A binder for ribosomal RNA large subunit methyltransferase H has a mixed surface to deal with. Aromatic and aliphatic side chains lie among arginines and glutamates at this site, so covering the greasy parts risks burying a charge without a partner.

Target sequence: MDIRLICVGRLKENHWSGAQKEYLKRLRPYLRLKVEEVEAEPISRTVPPEESKRRESERLSDRLTDDELIVVLDRRGDRLPSGDFARFLRQEGEPGRRLTFVVGGTTGLSDELLARSQKKISLSEMTFPHELARVILLEQLYRAMTILTGKRYHY

The starting design was a three-helix minibinder of 66 residues: SLREEIRRRLRAIFEYYSGEGGSSAQFVDGLMAILPDMNDEERDMFYAVLAEVSEEVRAEAAAASS

Co-folded model of the target and the binder:
């Protein structure tokens, strides 16, 4: 299964960047998984939230092609129980098609980028900081792979 | 309550990771020790509490370094 994550910015907190590395290591037996980062556009006196969102969304869009299935993380997207998410990955992750997850920055994703996506999913009804959203996505991917292979966490 | 128990366990994980130089593997192991038996509703609560605790830890670190 070929999965790509395209995200805004780098992980700044050590525990999040460390968690990402560890999840990528644990996912390696199950997935071909690549994380790509585009440059963040921080909010400032000269860069209001809507301009930050627009610039970041353009950078994300420039990395996308028509031959991949684009899945965006959006608060208003579908809430998928773990079993449904696992089935989604199995059904759509067939050979010859890449699943690309798009994780926006603090300001989210533009309407144009959302309209381009084939699927919108939500991690929670609550808004998470973008660093945590990436880590939660990686955890949900790991859980989905254990479901599909019949393995369980053992502790 | 379950929420308070999750919060207590998450606080301990963050404090261990930051205090004595805990590894990223230990951090993730701590999270995964809590998660496997949770249903989807309990996991959503876990993520919400994780977000709360992580913000508290960030704020505590910022206050300590000012």
């Amino acid at each position: 299964m070929d999965i790509r994550l395209i995200c805004v910015g780098r992980l700044k907190e050590n525990h999040w960047s460390g968690a990402q590395k560890e999840y990528l290591k644990r996912l390696r037996p199950y997935l071909r998984l690549k994380v790509e980062e585009v440059e963040a556009e921080p909010i400032s006196r000269t860069v209001p939230p809507e301009e930050s969102k627009r610039r970041e969304s353009e950078r994300l869009s420039d990395r996308l092609t028509d031959d991949e299935l684009i899945v965006v993380l959006d608060r208003r997207g579908d809430r998928l129980p773990s079993g449904d998410f696992a089935r989604f990955l199995r059904q759509e992750g067939e050979p010859g098609r890449r699943l690309t997850f798009v994780v926006g920055g603090t300001t989210g994703l533009s309407d144009e980028l959302l309209a381009r996506s084939q699927k919108k999913i939500s991690l929670s009804e609550m808004t998470f900081p973008h660093e945590l959203a990436r880590v939660i996505l990686l955890e949900q991917l790991y859980r989905a792979m254990t479901i599909l292979t019949g393995k369980r966490y053992h502790y | 309550s379950l929420r308070e128990e999750i919060r207590r366990r998450l606080r301990a994980i963050f404090e261990y990771y930051s205090g004595e130089g805990g590894s990223s593997a230990q951090f993730v192991d701590g999270l995964m020790a809590i998660l496997p038996d949770m249903n989807d509703e309990e996991r959503d609560m876990f993520y919400a509490v994780l977000a709360e605790v992580s913000e508290e830890v960030r704020a505590e670190a910022a206050a300590a370094s000012s």

All structures and binding outcomes here were computed, and none was measured. Each step mutated the working design, meaning the best binder up to that point.

Step 1 was A25I/R43P. Binder Ala25, on helix 2, grazed target Glu22 and Arg26, while Arg43, on helix 3, hydrogen-bonded to target Ser82 and lay against target Arg143 despite their like charges. The variant was predicted to underperform the working design. Ile25 added nothing, Pro43 had no lasting contact, and nearby binder residues Met38 and Asp40 lost hydrogen bonds. Proline may have distorted the start of helix 3.

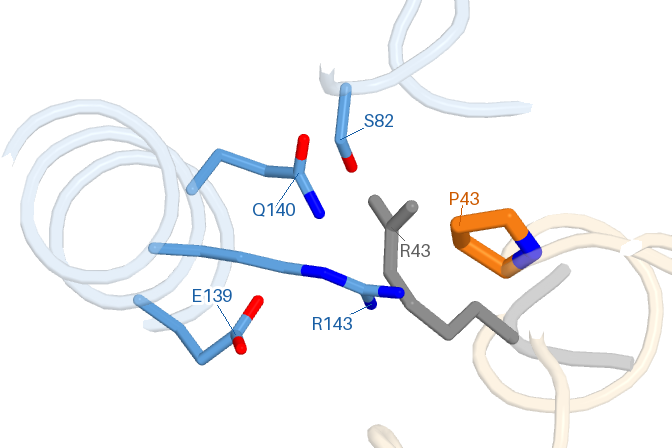
R43P beside target Ser82 and Arg143, with the old side chain gray, the new one orange and target residues blue. Here and below, any dashes link polar atoms that lie close in one sampled model; some don't hold up in repeat predictions, and the text doesn't count them.

Step 2, D44K/R58Y, replaced Asp44 on helix 3, which formed a salt bridge with target Arg79, and Arg58, which brushed target Glu13. Modelling suggested much poorer binding, and no reliable placement emerged. Lysine could have been repelled by Arg79, though the two mutations were not separated.

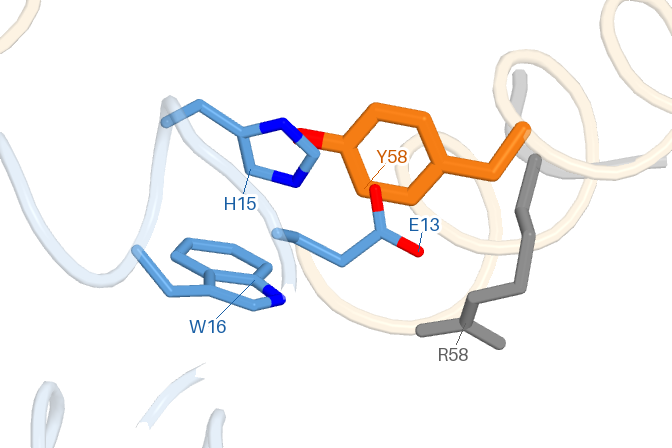
R58Y, overlaid on the earlier pose, near target Glu13, His15 and Trp16.

Step 3 made D29L/L31A on helix 2, where Asp29 paired with target Arg26 and Leu31 had no consistent target contact. The predicted binding was far looser, with no dependable pose. Losing the salt bridge was one plausible cause, and shrinking Leu31 might also have loosened the binder's own packing.

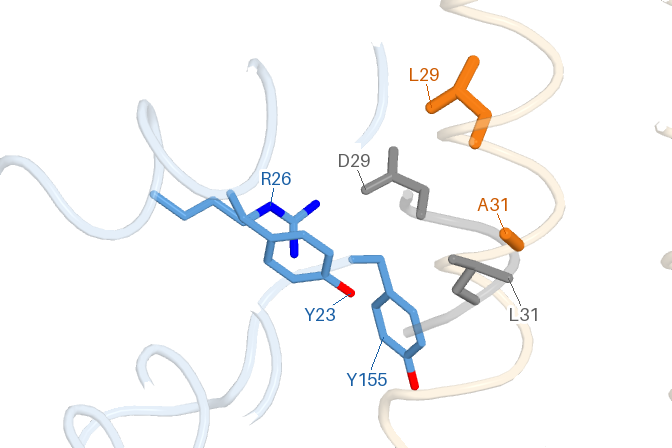
D29L/L31A with target Tyr23, Arg26 and Tyr155.

Step 4, R43N/L50F, changed two helix 3 residues: Arg43, beside target Ser82 and Arg143, and Leu50, against target Trp16 and Leu132. The computed call was far worse, and the binder's position became uncertain. Asparagine may have lacked the reach, or phenylalanine may have crowded its neighbours.

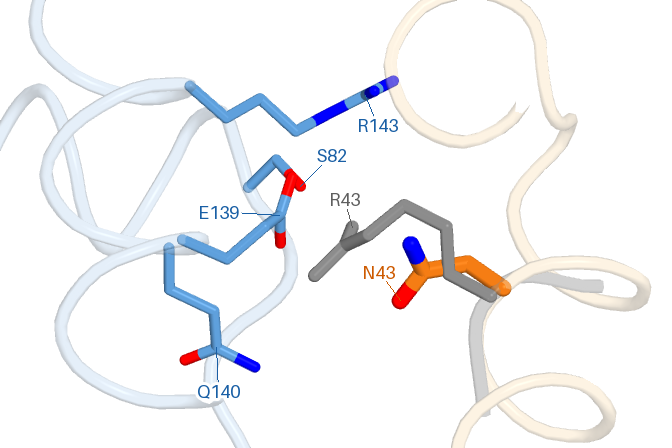
R43N, overlaid on the earlier pose, near target Ser82 and Arg143.

Step 5 was D40N/R43A. Both original helix 3 residues hydrogen-bonded to target Ser82, and Asp40 also rested on target Pro81. The change was predicted to hurt binding. The binder adopted a different pose, with Asn40 hydrogen-bonding to target Arg143 and touching target Ile147, and Ala43 against that same arginine. The original pair probably helped hold this end in position.

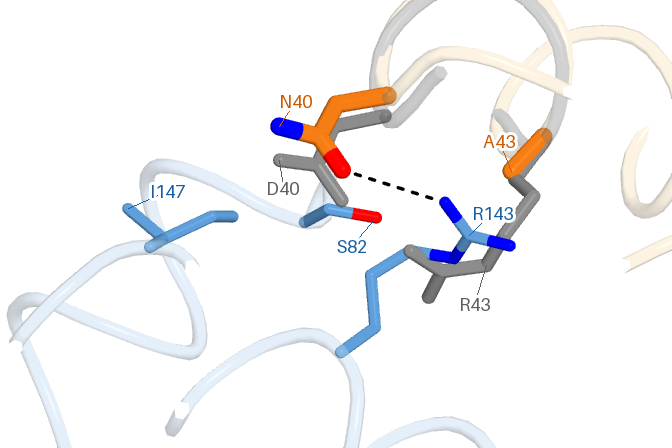
D40N/R43A with target Ser82, Arg143 and Ile147, the old binder overlaid on the new pose.

Step 6, F14S/L31T, altered Phe14 on helix 1, which lay against target His15 and Trp16, along with the noncontacting Leu31. Modelled binding came out much weaker, without a credible docked arrangement. Swapping two hydrophobic residues for small polar ones could have cost packing both at the interface and within the binder.

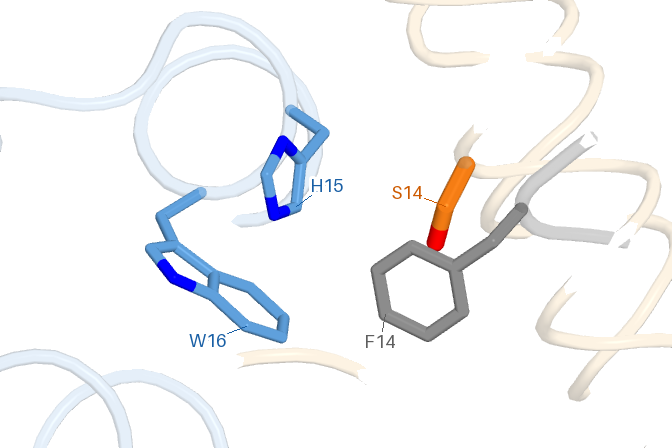
F14S beside target His15 and Trp16.

Step 7 put V28M/L35F into helix 2. Val28 nestled among target Ala19, Glu22, Tyr23 and Arg26, and Leu35 touched target Glu139. In the prediction, this variant fell far short of the working design and could not be placed reliably. Both replacements were larger, so crowding seemed likely, perhaps most around the enclosed valine.

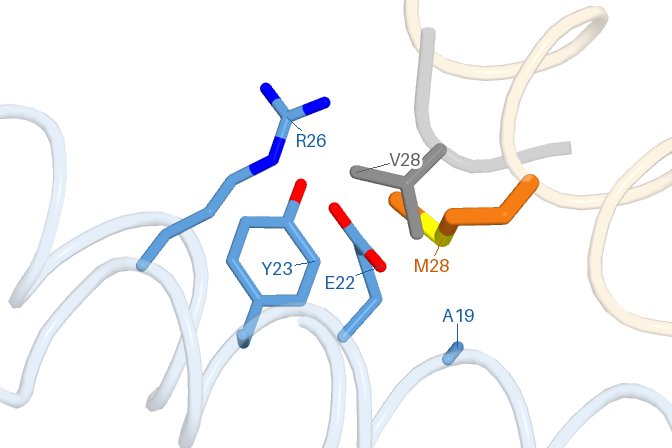
V28M among target Ala19, Glu22, Tyr23 and Arg26.

Step 8, V28E/D29M, replaced the same valine and the aspartate paired with target Arg26. The calculation pointed to much poorer binding and gave no trustworthy pose. Glutamate would presumably have been partly buried near target Glu22, while methionine could not preserve the salt bridge.

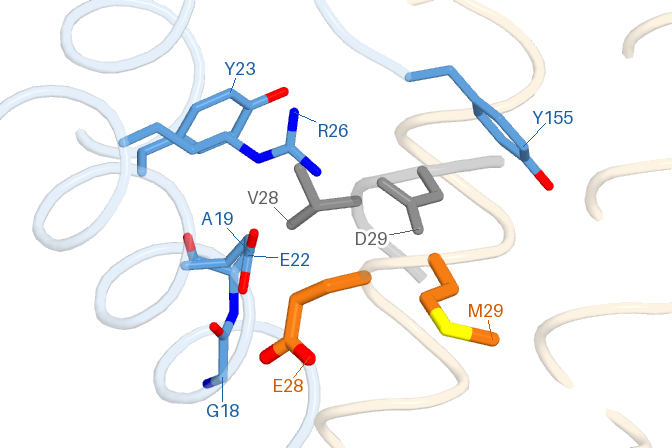
V28E/D29M with target Ala19, Glu22, Tyr23 and Arg26.

Step 9 tried F14Y/L35E, at the ring touching target His15 and Trp16 and the leucine touching target Glu139. Predicted binding was on par with the working design, which was retained. Tyr14 hydrogen-bonded to target His15 but no longer covered Trp16. Glu35 gained a salt bridge to target Arg143 and a hydrogen bond to target Gln140, yet sat near the negative Glu139. That repulsion and contacts lost elsewhere may have cancelled the gains.

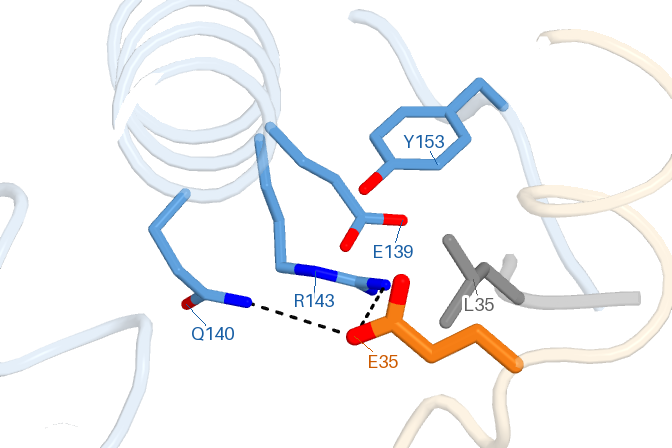
L35E beside target Glu139, Gln140 and Arg143.

Step 10 was M32L/Y47E. Met32, on helix 2, lay among target Tyr23, Tyr142 and Tyr153. Tyr47, on helix 3, contacted target Phe128, Ile136 and Gln140 and hydrogen-bonded to target Glu139. The model's verdict was far worse, with no convincing placement. Glu47 was the likelier culprit, since it removed a ring from a hydrophobic patch and brought a negative charge toward Glu139.

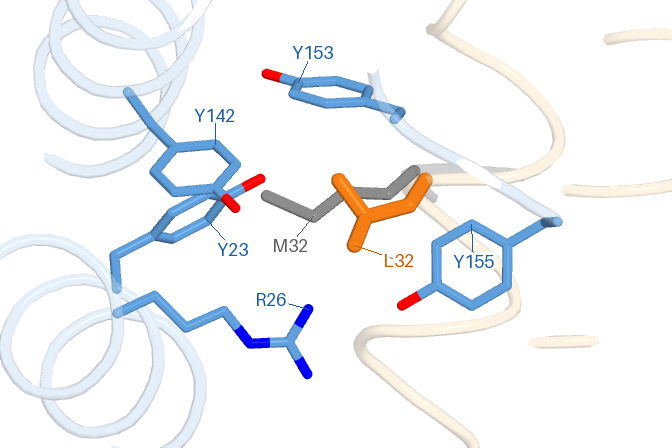
M32L, overlaid on the earlier pose, among target Tyr23, Tyr142 and Tyr153.

Step 11, S24D/M32L, combined the same methionine replacement with a change at Ser24, which sat on helix 2 against target Gly18. The pair was predicted to help binding and became the working design. Asp24 stayed against Gly18, and Leu32 contacted target Tyr142 and Tyr153. Binder Tyr47 gained a hydrogen bond to target Gln140, while binder Pro36 eased off Tyr153. These small shifts did not clearly explain the gain, but leucine's acceptance here further implicated Y47E in the previous step.

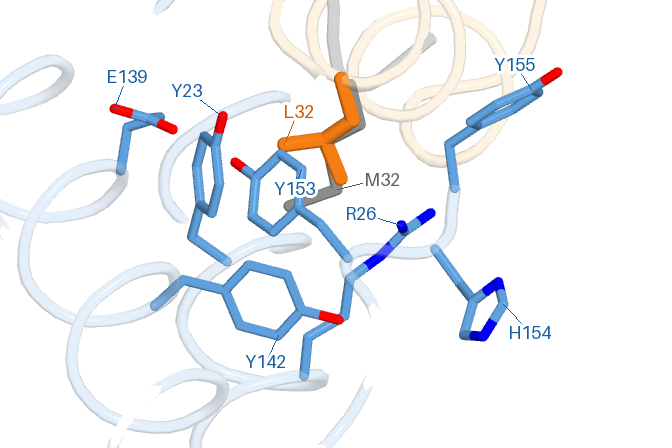
M32L with target Tyr23, Tyr142 and Tyr153.

Step 12 made D29Y/A48V, changing the partner of target Arg26 and a helix 3 alanine that touched target Met126. Computed binding came out weaker than for the working design. Tyr29 lay against target Arg26 and Tyr155, and Val48 still met Met126, but binder Val28, Leu32 and Tyr47 each lost contact with a partner. Ring packing may have been a poor substitute for the charge pair.

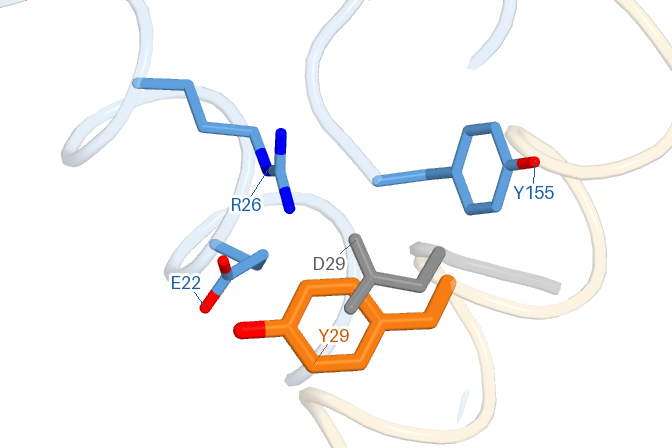
D29Y beside target Glu22, Arg26 and Tyr155.

Step 13 was P36D/D44L. Pro36, at the end of helix 2, only skimmed target Tyr153, and Asp44 held the salt bridge to target Arg79. The variant was predicted to outperform the working design by a wide margin, and both mutations were kept. Asp36 formed a salt bridge with target Arg152, and Leu44 settled against target Ser124. The new charge pair, removal of a helical proline and leucine packing could all have contributed. The Arg79 bridge was evidently dispensable in this combination.

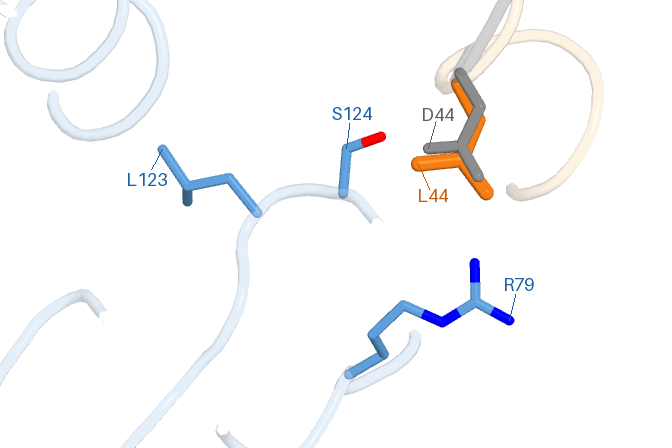
D44L with target Arg79, Leu123 and Ser124.

Step 14, M38D/Y47H, changed loop residue Met38, which had a backbone hydrogen bond to target Arg143, and Tyr47, which covered target Phe128 and Ile136 while bonding to target Glu139 and Gln140. Modelling suggested much poorer binding. His47 kept those contacts except Gln140, but Asp38 had no stable partner, and binder Asp40 and Arg43 lost their bonds to target Ser82 and Glu139, respectively. Disturbing the loop may therefore have mattered as much as shrinking the ring.

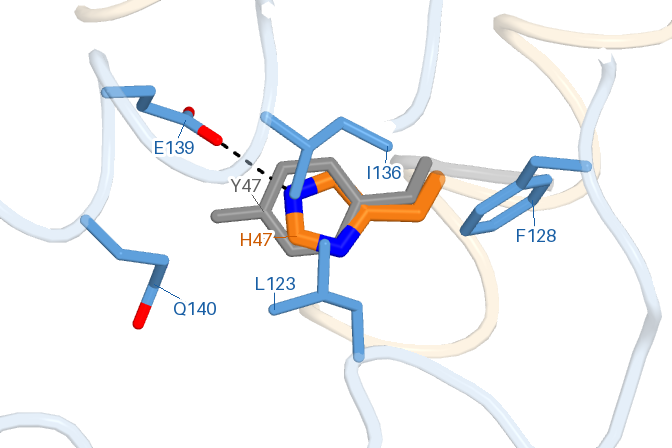
Y47H among target Phe128, Ile136, Glu139 and Gln140.

Step 15 tried L32V/L50M, with Leu32 then resting on target Tyr142 and Leu50 on target Trp16 and Leu132. Expected binding was about level with the working design, so neither mutation was kept. Val32 only just reached its target neighbours, whereas Met50 preserved both contacts. Binder Phe14 regained target Trp16 as binder Ala51 lost target Phe128, so small adjustments may have balanced out.

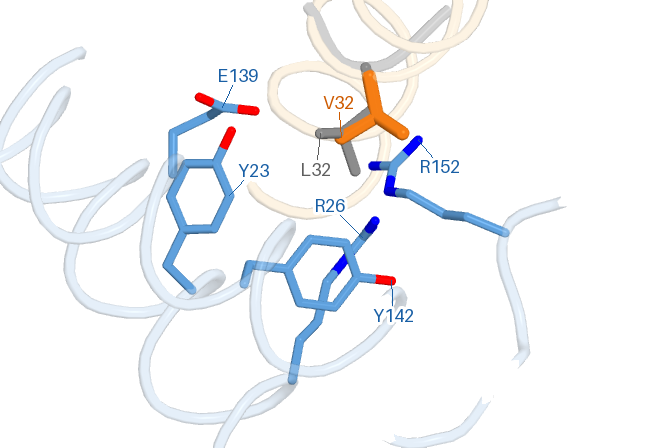
L32V near target Tyr23, Arg26 and Tyr142.

Step 16, S18Y/S66Q, replaced serines on helix 1 and at the C terminus, neither in regular contact with the target. The predicted call was better, and both were carried forward. Tyr18 lay against target His15 and hydrogen-bonded to its backbone and side chain, although binder Arg58 lost contact with target Glu13. Gln66 found no partner, making the tyrosine the likelier contributor, though it was never tested alone.

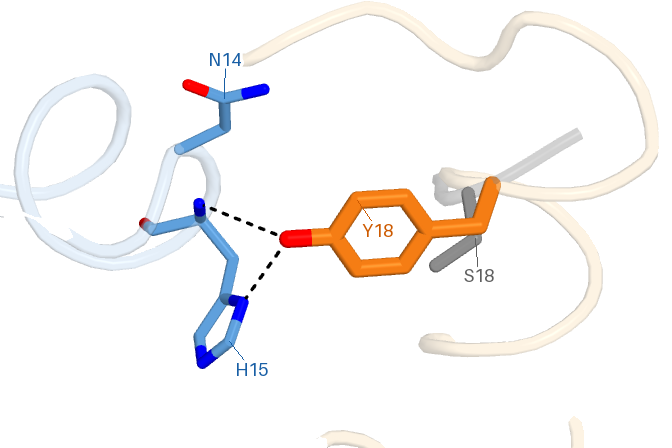
S18Y beside target Asn14 and His15.

The best design overall carried S18Y/S24D/M32L/P36D/D44L/S66Q and was predicted to bind far better than the start, with a confidently modelled interface.

Final sequence: SLREEIRRRLRAIFEYYYGEGGSDAQFVDGLLAILDDMNDEERLMFYAVLAEVSEEVRAEAAAASQ

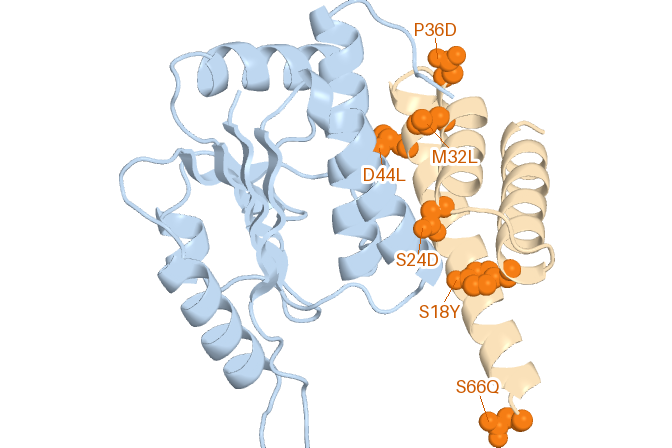
The final complex, with the target pale blue, the binder pale orange and side chains that differ from the start as orange spheres.

For this target, the predictions favored snug hydrophobic packing bordered by matched polar groups, although paired mutations left each position's preference an inference. On helix 1, that meant aromatic residues at binder positions 14 and 18 around target His15. On helix 2, it meant a compact Val28, an aliphatic residue such as Leu32 against the target's tyrosines, and aspartates at 29 and 36 facing target Arg26 and Arg152.

Further along the binder, the favored designs kept Met38, Asp40 and Arg43 by target Ser82 and Arg143, and accepted leucine at 44. They also kept Tyr47, with its ring on target Phe128 and Ile136 and hydrogen bonds to target Glu139 and Gln140. Leucine or methionine suited position 50, against target Trp16 and Leu132.

The predictions disfavored variants with a small polar residue at binder position 14, extra bulk or charge at 28, no acid at 29, lysine at 44, or a replacement for Arg43 or Tyr47. Added charge looked most promising where it met an opposite charge without a like-charged neighbour or the sacrifice of good packing.